Mutating a nanobody against Listeria PgdA

A phenylalanine on a surface helix marks this site on the NodB homology domain of PgdA, the peptidoglycan-N-acetylglucosamine deacetylase of Listeria monocytogenes. Every structure here, and every gain, loss or tie, is computed rather than measured.

The target: KRIALTFDDGPSSSVTPGVLDTLKRHNVKATFFVLGSSVIQNPGLVKRELEEGHQVGSHSWDHPQLTKQSTQEVYNQILKTQKAVFDQTGYFPTTMRPPYGAVNKQVAEEIGLPIIQWSVDTEDWKYRNAGIVTKKVLAGATDGAIVLMHDIHKTTAASLDTTLTKLKSQGYEFV

The starting nanobody: EVQLLESGGGEVQPGGSLRLSCAASGFDLSLALSSWYRQAPGKQREWVSVINSEGKIQYAESVKGRFTISRDNAKNTLYLQMSSLRAEDTAVYYCTSLGYLDENKEDFGLYWGQGTLVTVKP

Computed backbone of the complex, before any changes:
């Protein structure tokens, strides 16, 4: 069984290192959909994500709802983030997750990158509780699940050790 | 003002070569992140290649080994040398450039060309 753990809105200097430390202890790889503004404000963390074997995708520059933006504004949100990541790492992200998951046909064409949504929403941003995060991941876990979390909440980071242990005991591989 | 003008598109046989050019005016490519994108009929626009101000380069997997991006700072022109062309490479190719318009790095400009059509015959 395979599961993908994904983290939006980072990197965060206060949270992302702890997430990376825990993933490394468990020898688990994940995907980070980063905000370009956060990449600039927290240099070095996206490079660490890549060096430790994780995938990095774009989550826009500063998290607007792209379906409410002009074509030029969407282009700016995408390409400024691409530049921020590429200049720091030499890697040009090839996937994107739209803020709020909000996308339509026009915006998808303007984004010009494969769009990755999710099948399990932990609502970690809402509950801010490590136990609830773990419970929601385990309840939604199935072969091929894509889990949405945010590496800007300490409770999400606190949930990971237990979540990874239990998913491994259930026979999941992390992709 | 700022313009990016692509040229060099046309019809070519499979296995052939074309060189695309993107001439910039009003914008210094040596200081920019510049990219090629392409859009096939009925498909999503996709990234092809990128070069930044330091000369770092990356290619999409689908074109790696067949396409070469380069920049001529004296002519302020971006190039895409395409070889071993396939039917799947048929698309309108666009250049883009992104960078600061001044030394203070406050005026951030993003520009697209109008595109040049590449047709690889079946």

Numbering runs sequentially along each chain, not by an antibody scheme. The binder's CDR2 gathers around that phenylalanine, target Phe86, and nearby Phe92. CDR3 lies further along the helix, over target Tyr75, Leu79, Lys80 and Lys83. All mutations are in the binder, each set made on the best sequence so far, the working design.

The first design makes Leu98Phe and Phe108Tyr in CDR3, where the leucine touches target Leu79 and Lys83, and the phenylalanine Lys80 and Lys83. The prediction flags little change in affinity. Both positions lose Lys83 while Tyr108 gains a backbone hydrogen bond to target Gln72, perhaps an even trade.

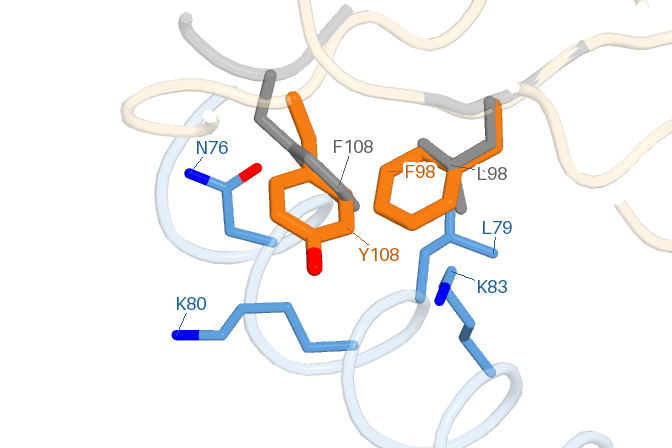
Leu98Phe and Phe108Tyr by target Leu79, Lys80 and Lys83, with the old binder overlaid on the new pose, old side chains gray, new ones orange and target residues blue. These views use one predicted model apiece and draw its polar contacts as dashes; some don't hold up in repeat predictions, and the text doesn't count them.

Next come Val50Met and Gln58Trp, replacing residues against target Phe86 and Phe92, with Leu98Met and Phe108Glu over the lysines. In this variant, predicted recognition is far poorer. No reliable pose emerges; crowding at the phenylalanines is one possible cause.

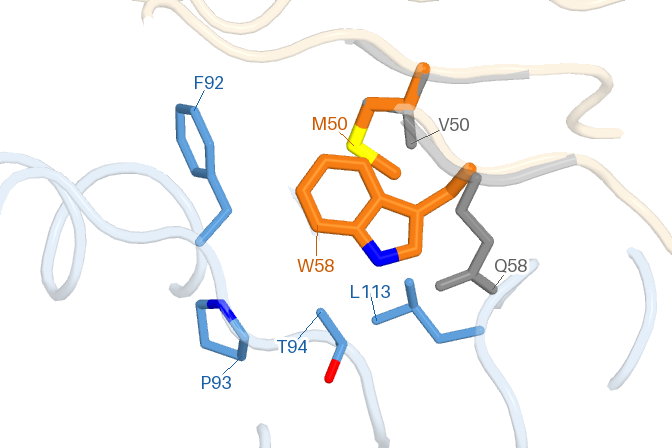
Gln58Trp and Val50Met near target Phe92 and Thr94, with the old binder overlaid on the new pose.

Val50Phe changes the same valine, and Leu110Ile changes a CDR3 residue resting on target Tyr75 and Leu79. The pair is expected to weaken the complex greatly. The binder cannot be placed with confidence, and either added bulk or shifted branching could be responsible.

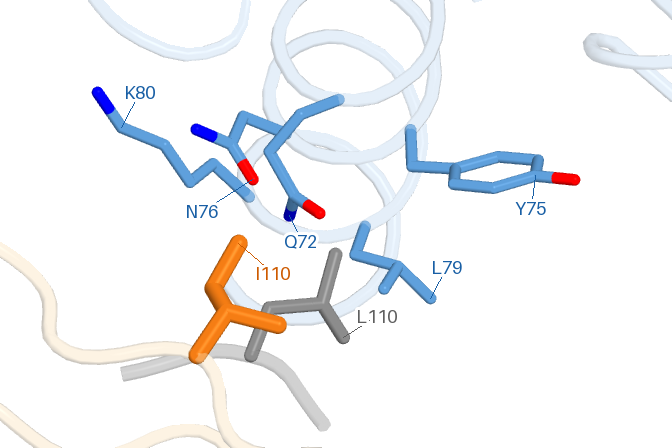
Leu110Ile beside target Tyr75 and Leu79.

Lys56Arg and Gln58Ala alter two CDR2 contacts with target Phe86; the glutamine also touches Tyr91 and bonds to the Phe92 backbone. Lys105Thr and Gly109Tyr alter CDR3 positions without lasting contacts. The set appears beneficial to predicted binding and becomes the working design. Arg56 hydrogen-bonds to the backbone of target Phe86 and Asp87 and reaches Gly90, while Ala58 keeps only Phe86. Arginine suits the exposed carbonyls at a helix end, but no single mutation can take the credit.

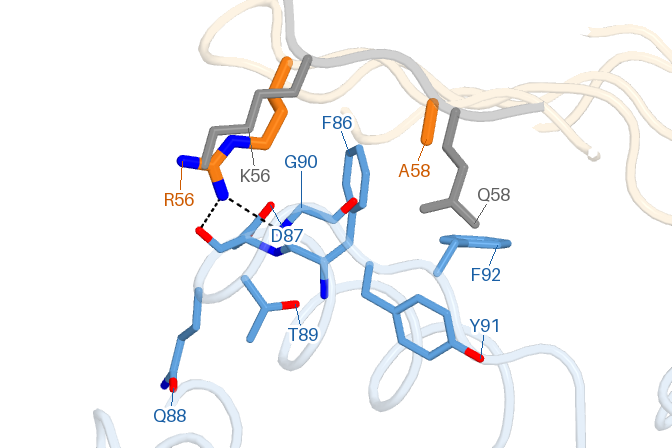
Lys56Arg and Gln58Ala around target Phe86, Asp87 and Phe92.

Ile57Met replaces a CDR2 residue that grazes target Phe86, and Tyr109Ser one with no regular partner. Carrying both, the binder should attach about as firmly, by prediction. Methionine also just grazes the ring, so it probably adds little.

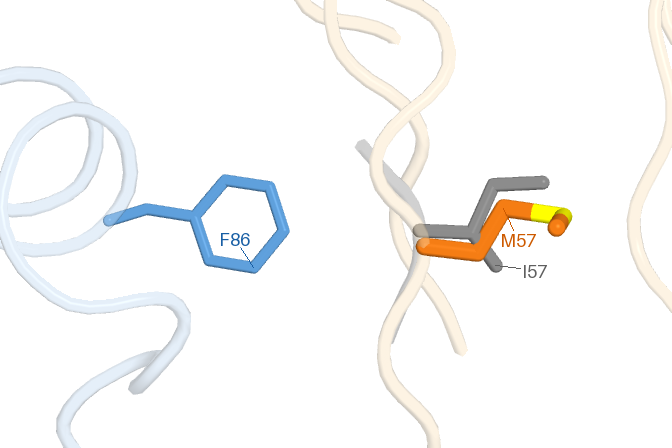
Ile57Met near target Phe86.

Ile57Thr revisits that marginal contact, alongside Asp28Ile and Leu31Glu in CDR1 and Tyr109Glu, all at unengaged positions. The computed effect on binding is negligible. None of the new side chains finds a firm partner.

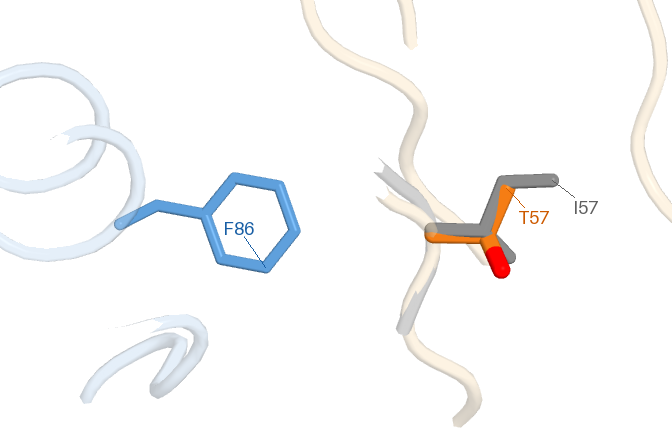
Ile57Thr near target Phe86.

Ala58Asn changes a contact with target Phe86, while Glu54Ser and Tyr109Lys change residues lacking stable contacts. The prediction flags a large loss of affinity. There is no dependable pose to inspect, though a polar amide may sit poorly against the ring.

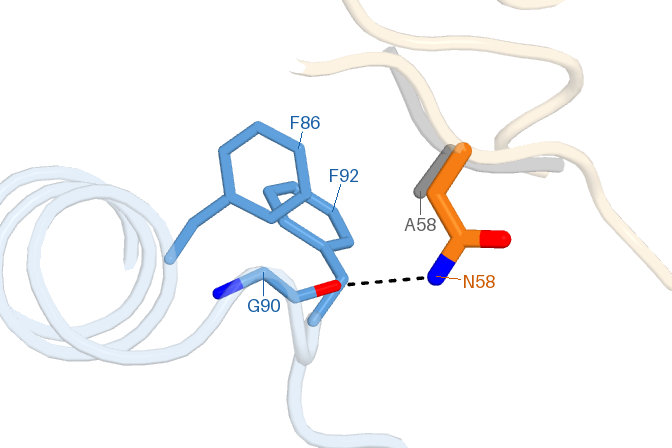
Ala58Asn by target Phe86, Gly90 and Phe92.

Leu98Glu replaces the leucine now lying on target Leu79, Lys80 and Lys83, and Phe108Ala removes a ring that only brushes Asn76. Modelled recognition stays intact. Glu98 forms a salt bridge with target Lys83, and binder Glu106 another with Lys80, so charge pairing may offset the lost packing.

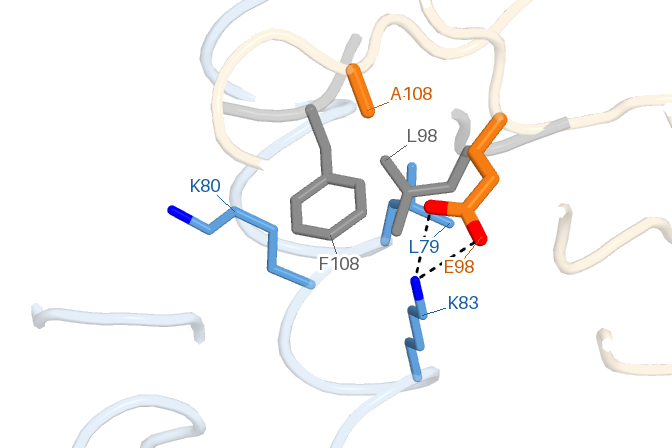
Leu98Glu and Phe108Ala facing target Leu79, Lys80 and Lys83.

Leu98Phe and Phe108Tyr now return, replacing those same two residues. They are expected to strengthen the complex greatly, and both are kept. Phe98 lies on target Leu79 and Lys80, and Tyr108 also meets Lys80, whose long aliphatic stem suits aromatic rings. This pair was neutral in the starting nanobody, so its value seems to depend on the mutations adopted since.

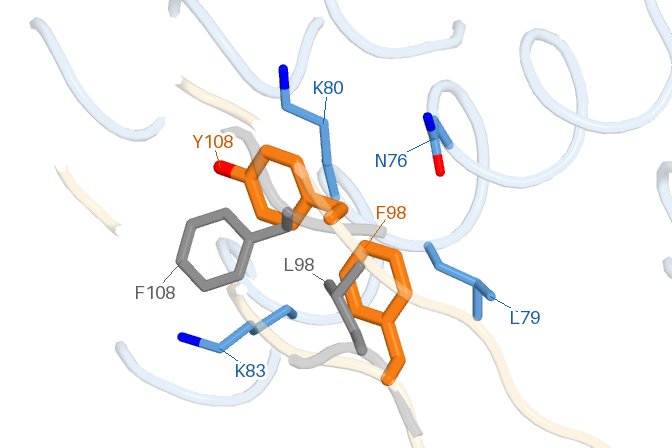
Leu98Phe and Phe108Tyr by target Asn76, Leu79 and Lys80.

Ile57Thr, at the fringe of target Phe86, is paired with Glu106Asp, at a CDR3 position with no persistent contact. The pair appears inconsequential for predicted binding. Thr57 stays marginal, and Asp106 only skims target Lys80.

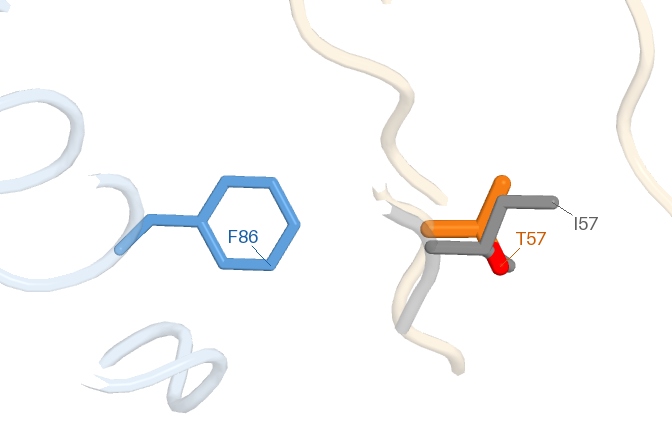
Ile57Thr beside target Phe86.

Leu31Glu, Asn104Asp and Glu106Asp all replace residues without a steady hold on the target. Carrying them, the binder is predicted to attach with similar firmness. Asp106 makes a salt bridge with target Lys80 and binder Tyr108 hydrogen-bonds to it, but exposed polar pairs may barely repay the water they displace.

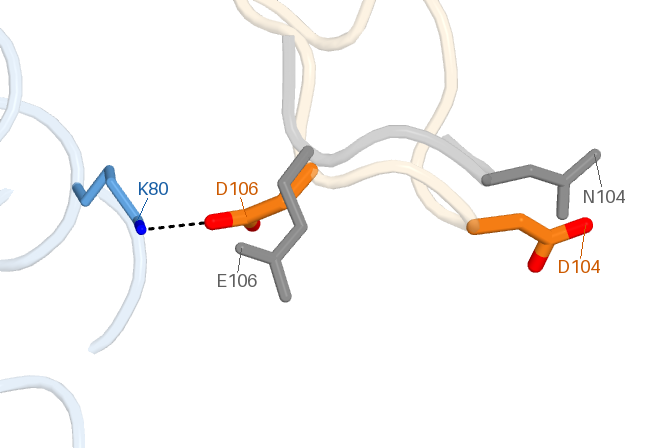
Glu106Asp and Asn104Asp near target Lys80.

Ile57Thr and Ala58Gly change neighbours of target Phe86, while Leu29Ile and Tyr109Lys change unengaged residues. The computed verdict is essentially no effect. Lys109 reaches target Gln72, while Gly58 and binder Leu33 loosen from Phe86. Tolerance of lysine here points toward Ala58Asn or Glu54Ser in the earlier loss, although the background differs.

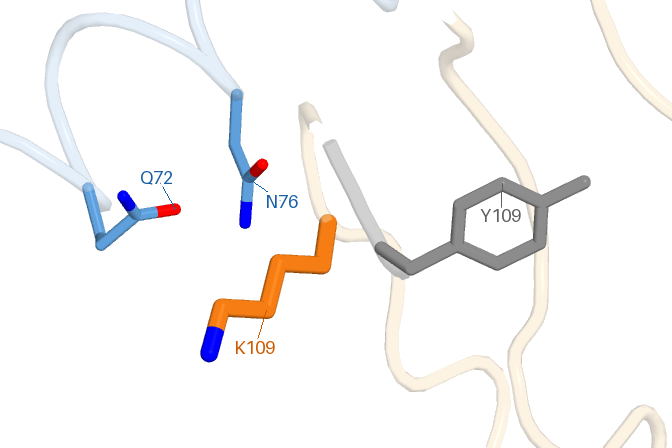
Tyr109Lys near target Gln72 and Asn76.

Asn52Ile and Arg56Val replace residues that touch target Phe86 and hydrogen-bond to Asp87, and Leu110Val shortens the contact with Tyr75 and Leu79. Predicted recognition is much poorer in this variant. No trustworthy pose remains, plausibly because both ends of the interface are disturbed together.

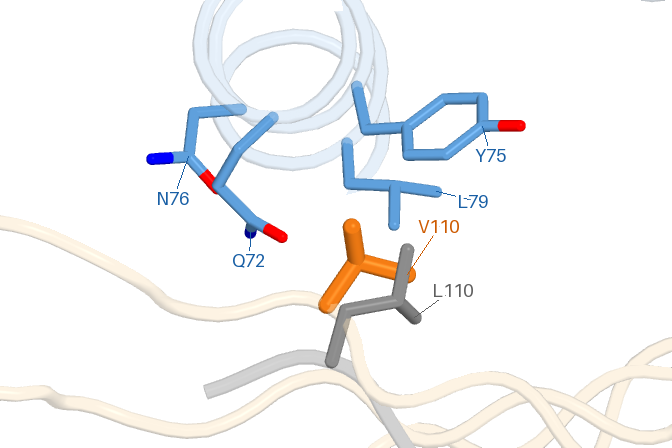
Leu110Val beside target Tyr75 and Leu79.

Tyr100Gln and Glu106Asp alter CDR3 residues with no consistent partner. They are expected to leave the complex about as stable. Gln100 stays free, and Asp106 merely brushes target Asn76 and Lys80.

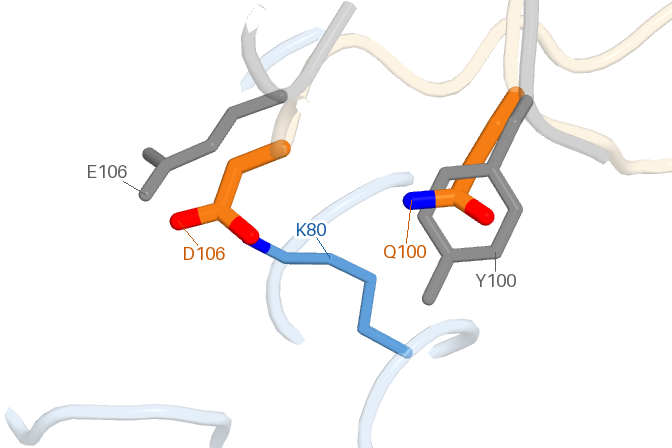
Glu106Asp and Tyr100Gln near target Lys80.

Phe98Leu removes the ring on target Leu79 and Lys80, and Leu110Tyr enlarges the residue on Tyr75 and Leu79; the peripheral Ile57Thr and Asn104Asp accompany them. The set appears strongly detrimental to predicted binding. Both central positions keep their partners, so the contacts do not readily explain it. Poorer fit at 98 or 110 is likeliest, since the other mutations were tolerated before.

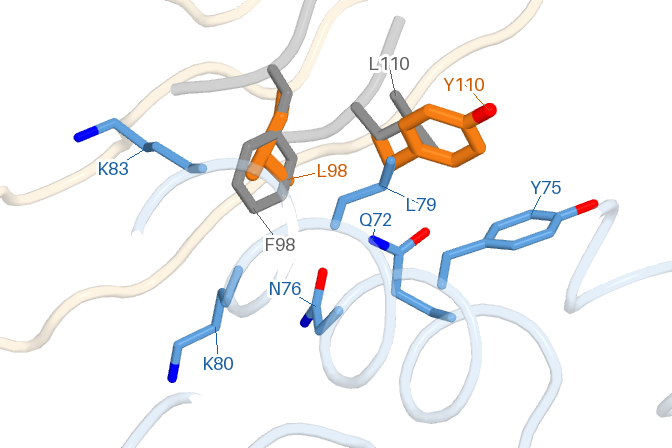
Phe98Leu and Leu110Tyr along target Tyr75, Leu79 and Lys80.

Ile57Thr, Gly99Val and Glu106Asp replace residues whose only regular contact is the isoleucine's light touch on target Phe86. Carrying these, the binder is predicted to attach more firmly, and this becomes the working design. Asp106 makes a salt bridge and a backbone hydrogen bond with target Lys80, and framework Trp112 bonds to target Tyr75. The same design without Gly99Val was neutral, so the valine makes the difference here. It has no steady contact itself and may work by restricting the shape of CDR3.

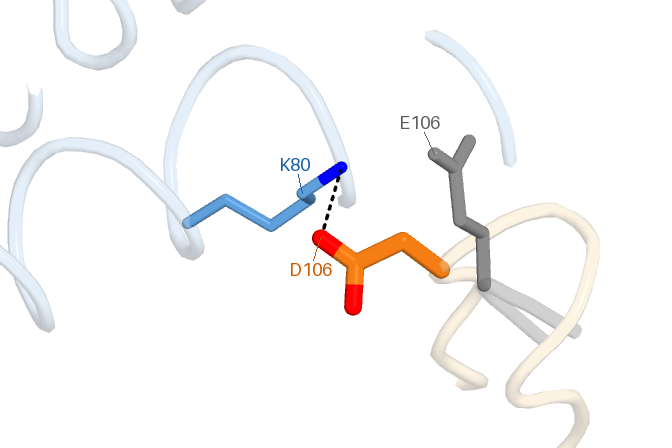
Glu106Asp beside target Lys80.

Asn52Tyr, Arg56Leu and Ala58Tyr replace residues around target Phe86, including both hydrogen-bond partners of Asp87. The computed effect is very unfavorable. The pose is uncertain; lost polar contacts and crowding by the new rings are both plausible causes.

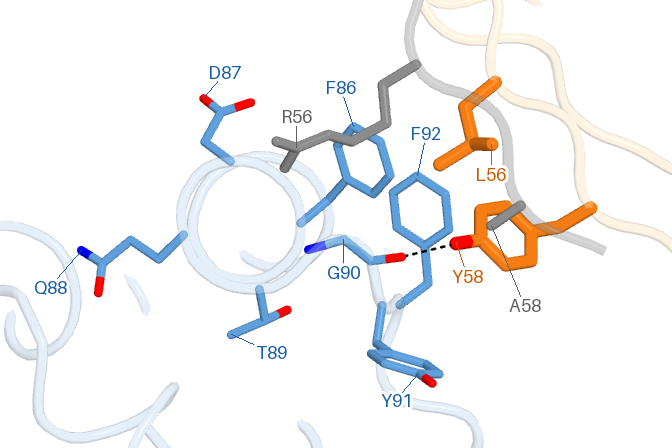
Arg56Leu and Ala58Tyr around target Phe86, Asp87 and Phe92.

Val50Ile enlarges the residue on target Phe86 and Phe92, and Arg56Val removes the arginine bonded to the helix end. The prediction flags a large drop in affinity. Ile50 keeps both rings, Val56 keeps only its packing against Phe86, and binder Asp106 yields target Lys80 to its neighbour Asp107. Lost hydrogen bonds or extra bulk at 50 could be shifting the binder.

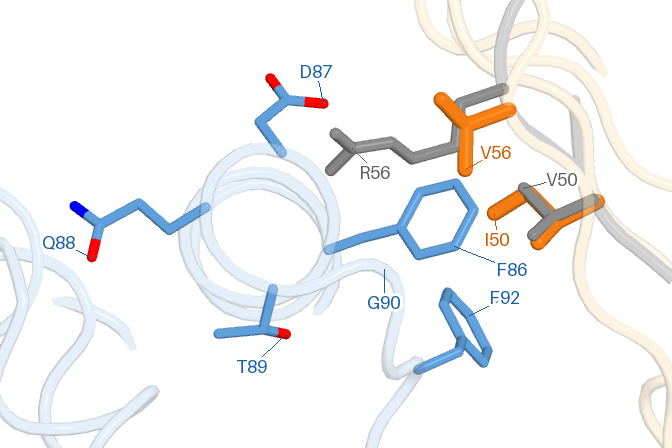
Arg56Val and Val50Ile by target Phe86, Asp87 and Phe92.

Arg56Ile replaces the same arginine, with Thr57Ile at the edge of target Phe86 and Tyr109Ala at a residue now resting on Gln72. Modelled recognition is about the same, and the working design stands. Ile56 lies against Phe86 without the backbone bonds, so those seem dispensable. That casts suspicion on Val50Ile in the previous design, though valine and isoleucine at 56 need not behave alike.

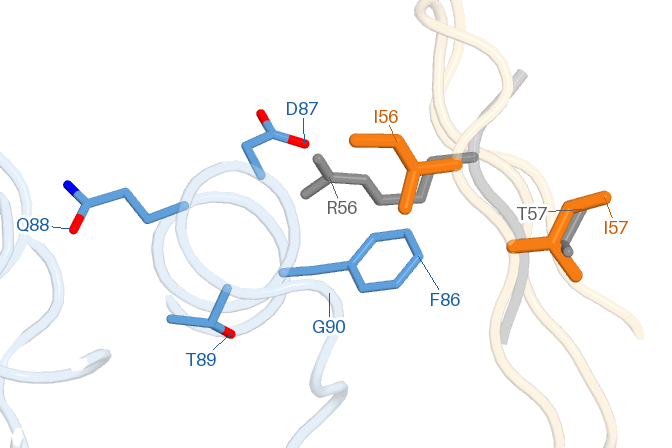
Arg56Ile and Thr57Ile near target Phe86, Asp87 and Gly90.

The best design carries Lys56Arg, Ile57Thr, Gln58Ala, Leu98Phe, Gly99Val, Lys105Thr, Glu106Asp, Phe108Tyr and Gly109Tyr. It is predicted to bind far better than the start, with a confidently modelled interface.

Its sequence: EVQLLESGGGEVQPGGSLRLSCAASGFDLSLALSSWYRQAPGKQREWVSVINSEGRTAYAESVKGRFTISRDNAKNTLYLQMSSLRAEDTAVYYCTSFVYLDENTDDYYLYWGQGTLVTVKP

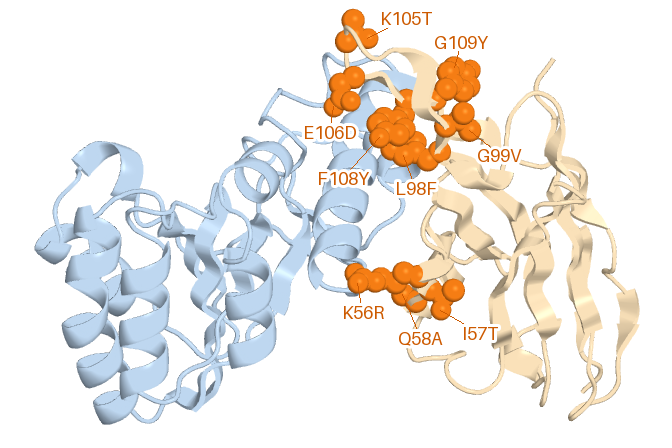
The final complex, with the target pale blue, the binder pale orange and the mutated side chains as orange spheres.

Around target Phe86 and Phe92, the predictions favor compact binder residues: valine at 50, alanine or glycine at 58, and asparagine at 52 bonding to target Asp87, flanked by binder Leu33 and Trp47. Arginine suits 56, though isoleucine is tolerated. Along target Tyr75, Leu79 and Lys80, they favor aromatics at 98 and 108 together, leucine at 110, and valine at 99 accompanying aspartate at 106. Positions 57 and 109 accept varied side chains, and extra salt bridges alone bring no clear gain. The changes to avoid are substitutions at 50, 52 and 110 and large rings at 58: every design containing one is predicted to bind far worse, although none was tested alone.